The starting design is a 66-residue minibinder whose three helices lie against a largely helical patch of its target, 5-formyltetrahydrofolate cyclo-ligase from Lactobacillus.

Target sequence: MLIMKKKELRQRQIHRLQEFAKKDRKVEEDILLQNKFLANSLLEGVKTIGVTCPLNFEIDNQIIIEQARREGIKTYLAKSYPDKRMDFVYFDEQTQLKKSNFGILEVANPIEINNQLDLLLVPGLAFSKASHDRLGFGGGYYDRFLAEHNCKTVSLVNSVMLFDTPAWPIEETDRQVGELIALTK

Starting binder sequence: MVFRLTPRQERVIERMAARYGDRRAALRRLARRMGIDYDDLDADAREILRGLVKLMFEYYDRRRRR

In silico complex, binder last:
């Protein structure tokens, strides 16, 4: 098994995901992954859920958000700061969003922050099926957040993101994901 | 499940239905693709799968009726 430097693997994964996003299979996998999430009853007992606005090559989460709202679950959107901190800000269908300096959509007029989430959807570029290790975008935002807040974590993992074992070095500050939702062949 | 789809998502949903053939075949294929034992699912999980199949074939049937 080949171990790559994290920076090199991130660059390759972003490119692979951008190419995958051009294919109908990417859209199909987004739909199937979200439905599998729901079929696994992962919203049961959840009152607060944290999500992001995905980039076009990340996995869509709108099916999960809509279902969470139908069940009365409060939805919170990630907000990142230059000092590597993150807050989760309440949002609903009426909430206005704006692009951050990072190019990611965030709540334009935040009125409620809640970092004590029952469930957190964690993004990433690669995930290990065997160990639940995650390769993120490099900022350490989620690793720091999870070191400070105890919540259940789940990631949707498409065929490009899924590795049998880590192909990257694992550092002590890296946090594993509690539940991986992936498809079979 | 009720969800407003983009035009791209609608086309992909229709093509999934065409590929799977009929509702019964789709249930089996989706369960297999998701790694789910359909016979061991609780009622809520079955409703999720049935809802997806219903959505797929509503779009597919609408196209054929034209």

Every structure and change in binding described here comes from computational assessment of predicted interfaces, and none is measured.

On binder helix 1, Val12, Ile13 and Met16 rest on the target between Asp24 and Leu32, flanked by the polar contacts of binder Arg8, Arg15 and Arg19. Helix 2 brings Arg33 and Met34 against target Leu32, while helix 3 covers target Asn35, Leu38 and Ala39. Each variant is compared with the parent, the best design so far.

The mutation p.Leu49Arg, in helix 3, makes predicted affinity fall sharply. Binder Leu49 only grazes target Ala39, yet with arginine the binder cannot be placed reliably. So small a contact hardly explains the loss; the leucine may instead support the binder's own helical packing.

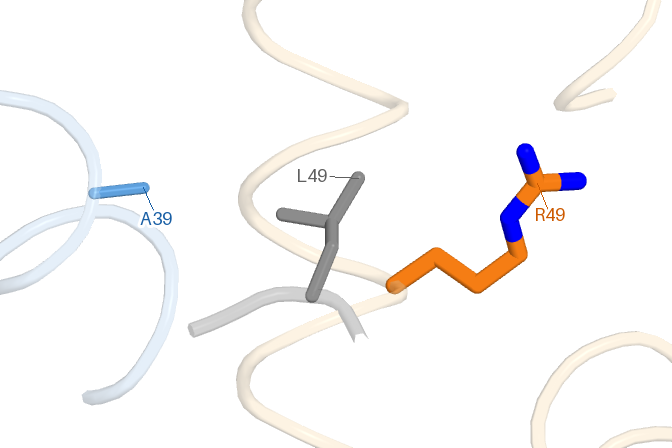
The p.Leu49Arg site beside target Ala39, with the old side chain gray, the new one orange and target residues blue, as in all close-ups. Throughout, dashed lines are the polar contacts of just the one model drawn; the text goes by what most predictions agree on, which may be fewer bonds.

In helix 1, p.Arg8Gly is predicted to weaken binding greatly. Binder Arg8 hydrogen-bonds to the backbone of target Ala21, Lys22 and Lys23 and lies against Val27. Glycine has no side chain to do this and also tends to loosen helices, either of which could explain why no convincing complex emerges.

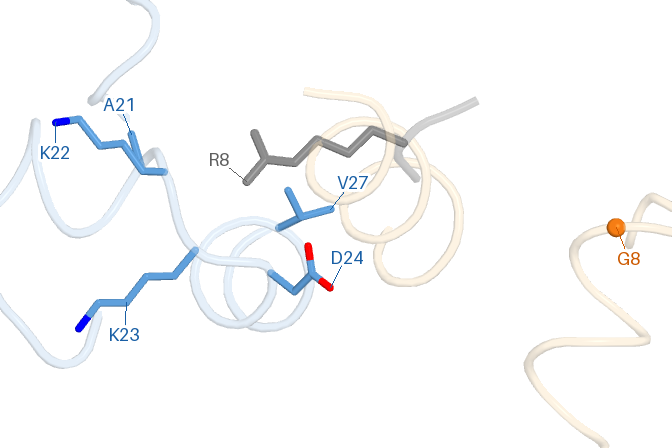
The p.Arg8Gly variant laid onto the parent's pose, with target Ala21, Lys22, Lys23, Asp24 and Val27.

With p.Met34Phe, in helix 2, computed binding goes down steeply. Binder Met34 nestles against target Leu32 and Lys36, and its backbone hydrogen-bonds to that lysine. The variant has no dependable docking position, suggesting that a rigid ring cannot fit where flexible methionine does, although both are hydrophobic.

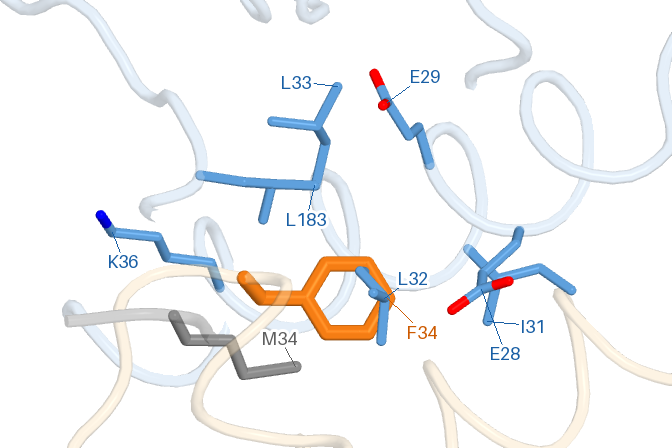
The p.Met34Phe variant overlaid on the parent's pose, among target residues including Leu32 and Lys36.

The variant pairing p.Leu30Met in helix 2 with p.Ala45Ile in helix 3 is far inferior by the score. In the parent, binder Leu30 brushes target Leu32 and binder Ala45 rests on target Ala39. With both replaced, the binding arrangement is uncertain. Crowding by isoleucine and disturbed packing around methionine are both plausible, but cannot be separated.

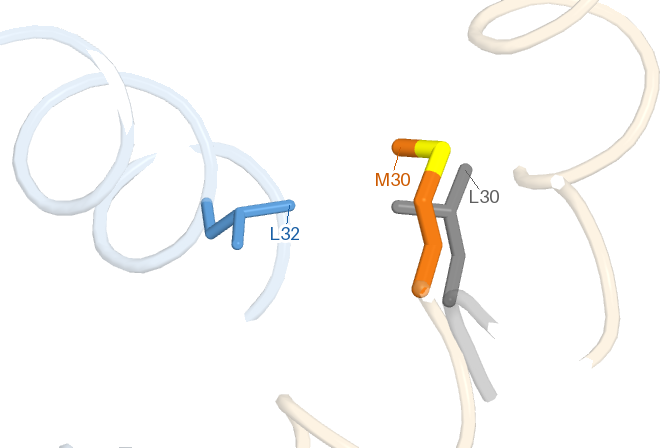
The p.Leu30Met site with target Leu32.

Predicted affinity rises with p.Ile13Leu, in helix 1, and this variant becomes the parent. Both side chains contact target Ile31, while binder Arg33 loses one hydrogen bond to the backbone of target Thr184. The contacts do not explain the gain, though leucine generally suits a helix better than isoleucine, which branches next to the backbone.

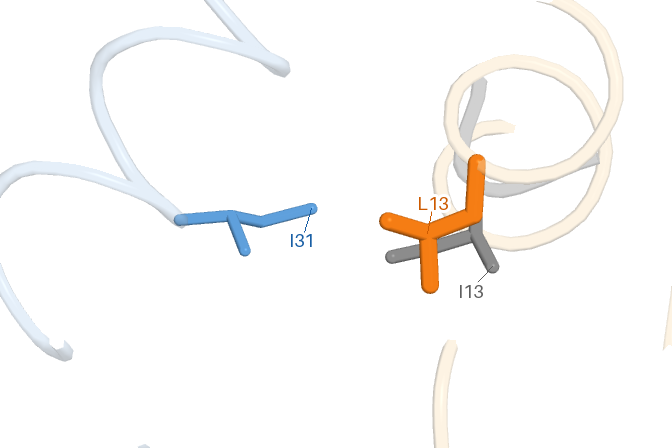
The p.Ile13Leu site with target Ile31.

The charge reversal p.Arg32Glu, in helix 2, is predicted to strengthen binding and is carried forward with Leu13. Either residue hydrogen-bonds to target Thr184 through its backbone. Elsewhere, binder Arg8 gains a salt bridge to target Asp24, binder Met16 regains its packing against target Leu32, and binder Asp44 gains a hydrogen bond to target Ser41, while binder Ala45 eases off target Ala39. The benefit seems indirect: glutamate may relieve repulsion within this arginine-rich binder.

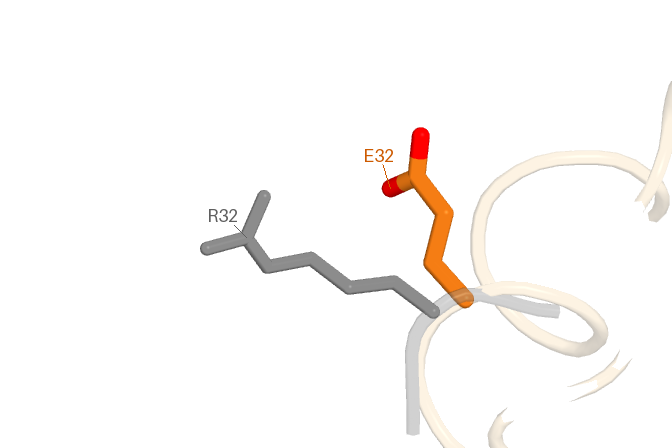
The p.Arg32Glu site, with no target residue near enough to be drawn.

A variant carrying p.Arg33Glu in helix 2 and p.Leu52Phe in helix 3 is predicted to bind much worse. Binder Arg33, though close to the like charge of target Arg25, forms a salt bridge with target Glu28, leans on Leu32 and makes backbone hydrogen bonds with Thr184. Binder Leu52 meets target Asn35. No reliable placement is found after the changes. Glutamate could repel target Glu28, but the bulkier phenylalanine may also contribute.

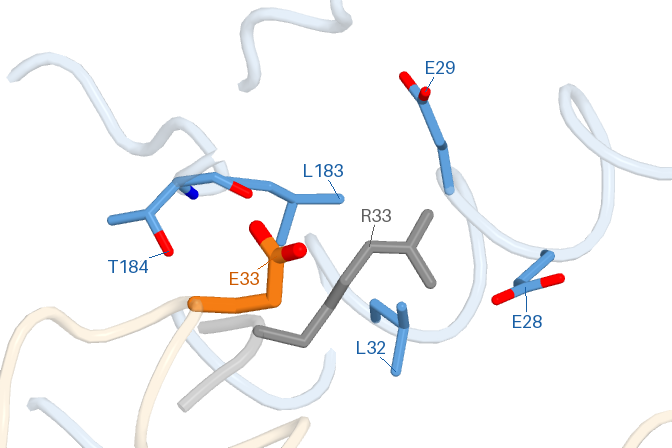
The p.Arg33Glu site laid onto the parent's pose, with target Glu28, Glu29, Leu32, Leu183 and Thr184.

On its own, p.Arg33Ser sends computed binding far down, leaving no well-defined complex. Serine retains a backbone able to bond with target Thr184, but is too short to replace the packing on target Leu32 and has no charge to pair with Glu28. The arginine side chain itself therefore appears important.

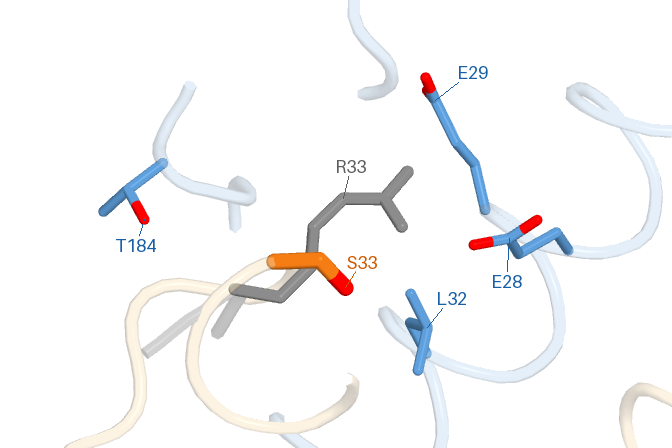
The p.Arg33Ser variant overlaid on the parent's pose, with target Glu28, Glu29, Leu32 and Thr184.

The helix 2 mutation p.Met34Tyr is markedly inferior by the score. Methionine's fit against target Leu32 and Lys36 gives way to an uncertain placement. Tyrosine fares as phenylalanine does, which points to their shared ring as the difficulty.

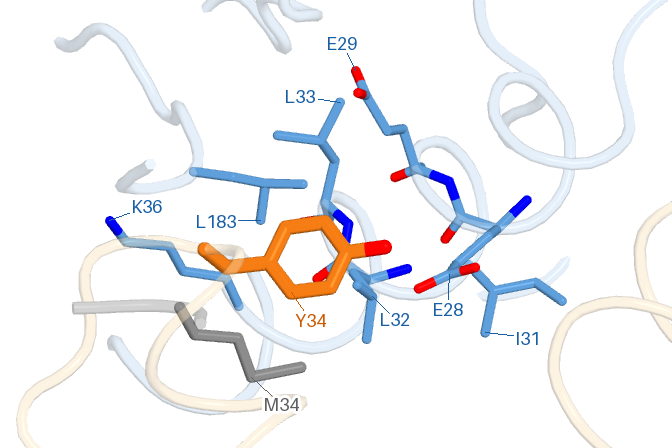
The p.Met34Tyr variant laid onto the parent's pose, near target residues including Ile31, Leu32 and Lys36.

With p.Val12Phe, in helix 1, predicted affinity falls a long way. Binder Val12 sits among target Asp24, Val27 and Glu28, a reminder that even charged residues offer carbon atoms for packing. Phenylalanine probably overfills this space, and the variant finds no convincing seat on the target.

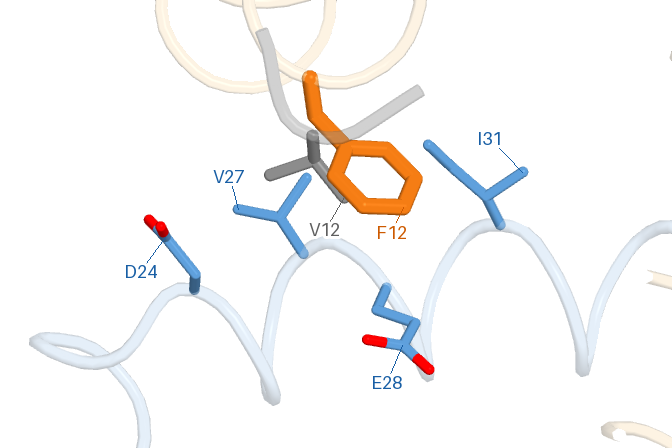
The p.Val12Phe site with target Asp24, Val27, Glu28 and Ile31.

In helix 3, p.Ala45Val leaves computed binding about unchanged, so the parent stays. Valine turns a glancing contact with target Ala39 into real packing. However, binder Arg8 loses its salt bridge to target Asp24, binder Met16 its packing on target Leu32, and binder Asp44 its bond to target Ser41. The local gain may be offset by these losses.

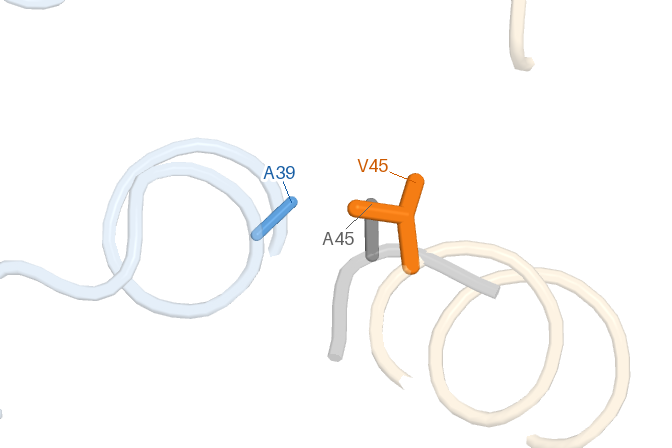
The p.Ala45Val site with target Ala39.

Together, the helix 3 mutations p.Ile48Val and p.Tyr60Leu are superior by the score, and both join the parent. Binder Val48, one carbon smaller than isoleucine, still covers target Asn35, Leu38 and Ala39. Position 60 has no consistent target contact before or after. An easier fit at 48 or an internal effect at 60 is possible, but the contacts do not settle which mutation matters.

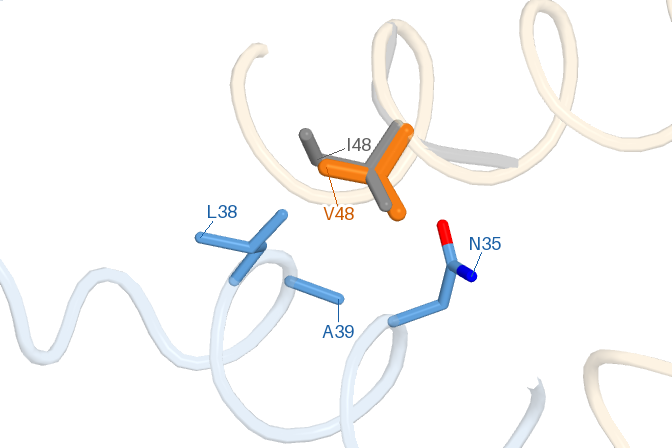
The p.Ile48Val site with target Asn35, Leu38 and Ala39.

Applied to this new parent, p.Met34Tyr is predicted to weaken binding severely. Binder Met34 now touches target Asn35 as well as Leu32 and Lys36, whereas the tyrosine variant cannot be positioned with confidence. The helix 3 changes apparently make no room for a ring here.

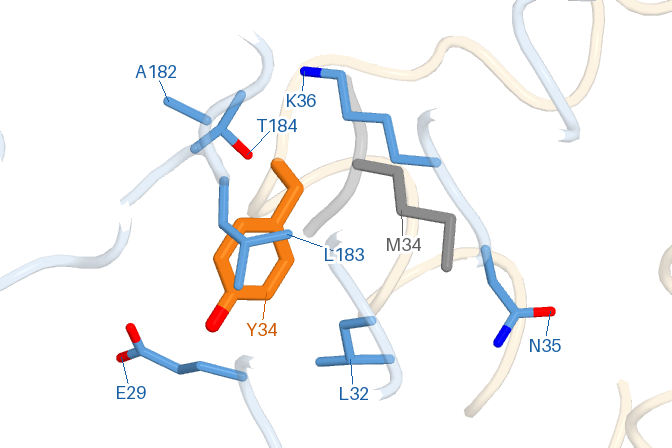
The p.Met34Tyr variant overlaid on the parent's pose, near target residues including Leu32, Asn35 and Lys36.

Predicted affinity holds roughly level with p.Ala45Gly, in helix 3, and alanine is kept. Both residues only skim target Ala39. Binder Arg33 gains a salt bridge to target Glu29 and binder Ile36 gains contact with target Lys36, but binder Asp44 loses its bond to target Ser41. Binder Asp42 also replaces Asp44 as the like charge near target Glu44. As with valine, the shifts seem to balance.

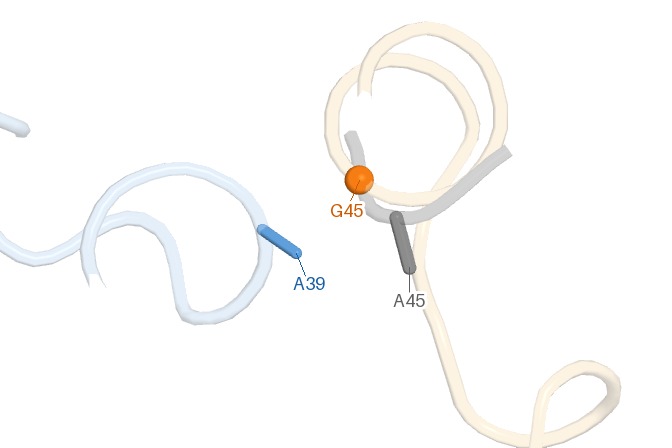
The p.Ala45Gly site with target Ala39.

Combining p.Phe3Lys in the N-terminal loop with p.Leu52Met in helix 3 gives a variant predicted to bind far worse. Binder Phe3 lies against target Ile63, whereas lysine contacts target Gln62 instead. Methionine at 52 preserves the contact with target Asn35. Losing the hydrophobic loop contact is a plausible cause, though neither mutation is tested alone.

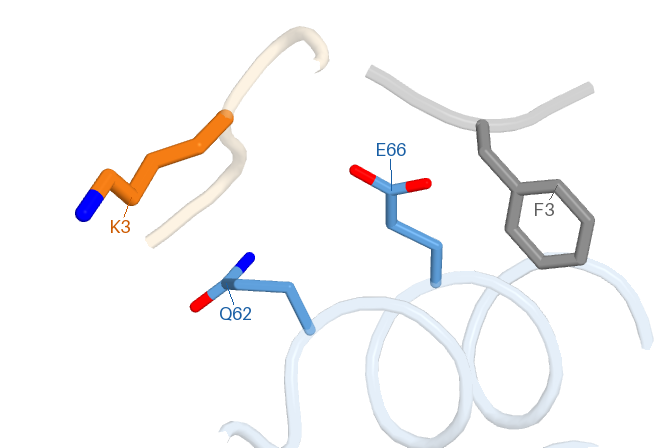
The p.Phe3Lys site, with the parent laid onto the variant's pose beside target Gln62 and Glu66.

With p.Glu32Met, in helix 2, computed binding goes down sharply. Binder Glu32 bonds to target Thr184 only through its backbone, so direct contacts do not explain why the variant lacks a reliable placement. Since both arginine and methionine compare unfavorably with glutamate, the negative charge itself may help, perhaps by pairing with the binder's own arginines.

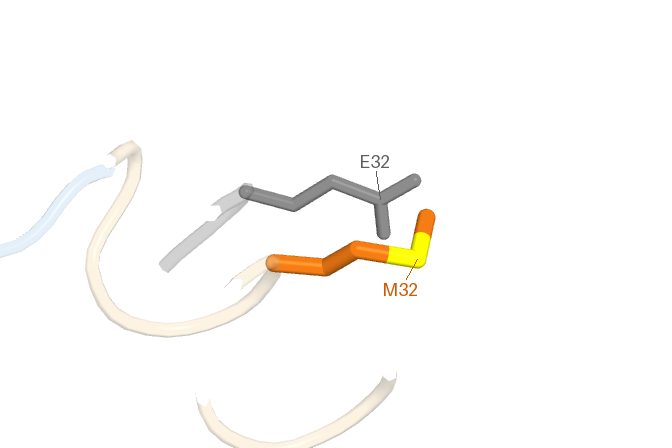
The p.Glu32Met variant laid onto the parent's pose, with no target residue near enough to be drawn.

The best design overall carries p.Ile13Leu, p.Arg32Glu, p.Ile48Val and p.Tyr60Leu. It is predicted to bind far better than the starting design, and its interface is modelled with confidence.

Final binder sequence: MVFRLTPRQERVLERMAARYGDRRAALRRLAERMGIDYDDLDADAREVLRGLVKLMFEYLDRRRRR

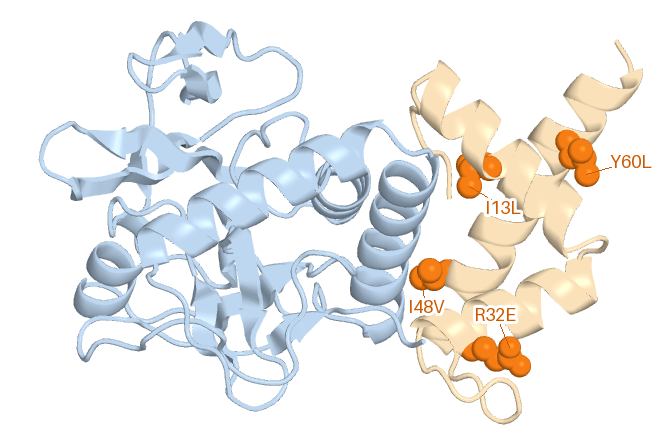
The whole final complex, with the target pale blue, the binder pale orange and the side chains that differ from the start as orange spheres.

Against this target, the predictions favor closely fitted aliphatic side chains bordered by arginines. Binder Arg8 and Arg15 pair with target Asp24, and binder Arg19 and Arg33 with target Glu28. Of these, positions 8 and 33 are tested, and both appear to need arginine's reach and polar tip. The packing calls for compact valine at binder position 12, leucine at 13 against target Ile31, and flexible methionine at 34 against target Leu32, Asn35 and Lys36. Binder Met16, Val48 and Leu52 extend this surface, and binder Phe3 on target Ile63 is probably worth retaining.

The predictions also favor glutamate at binder position 32 and leucine at 49, despite their limited target contact, while Leu60 is supported only together with Val48. Position 45 accepts glycine, alanine or valine about equally. The changes to avoid, by these predictions, are aromatic rings at 12 or 34, short replacements for Arg8 or Arg33, arginine at 49 and methionine at 32.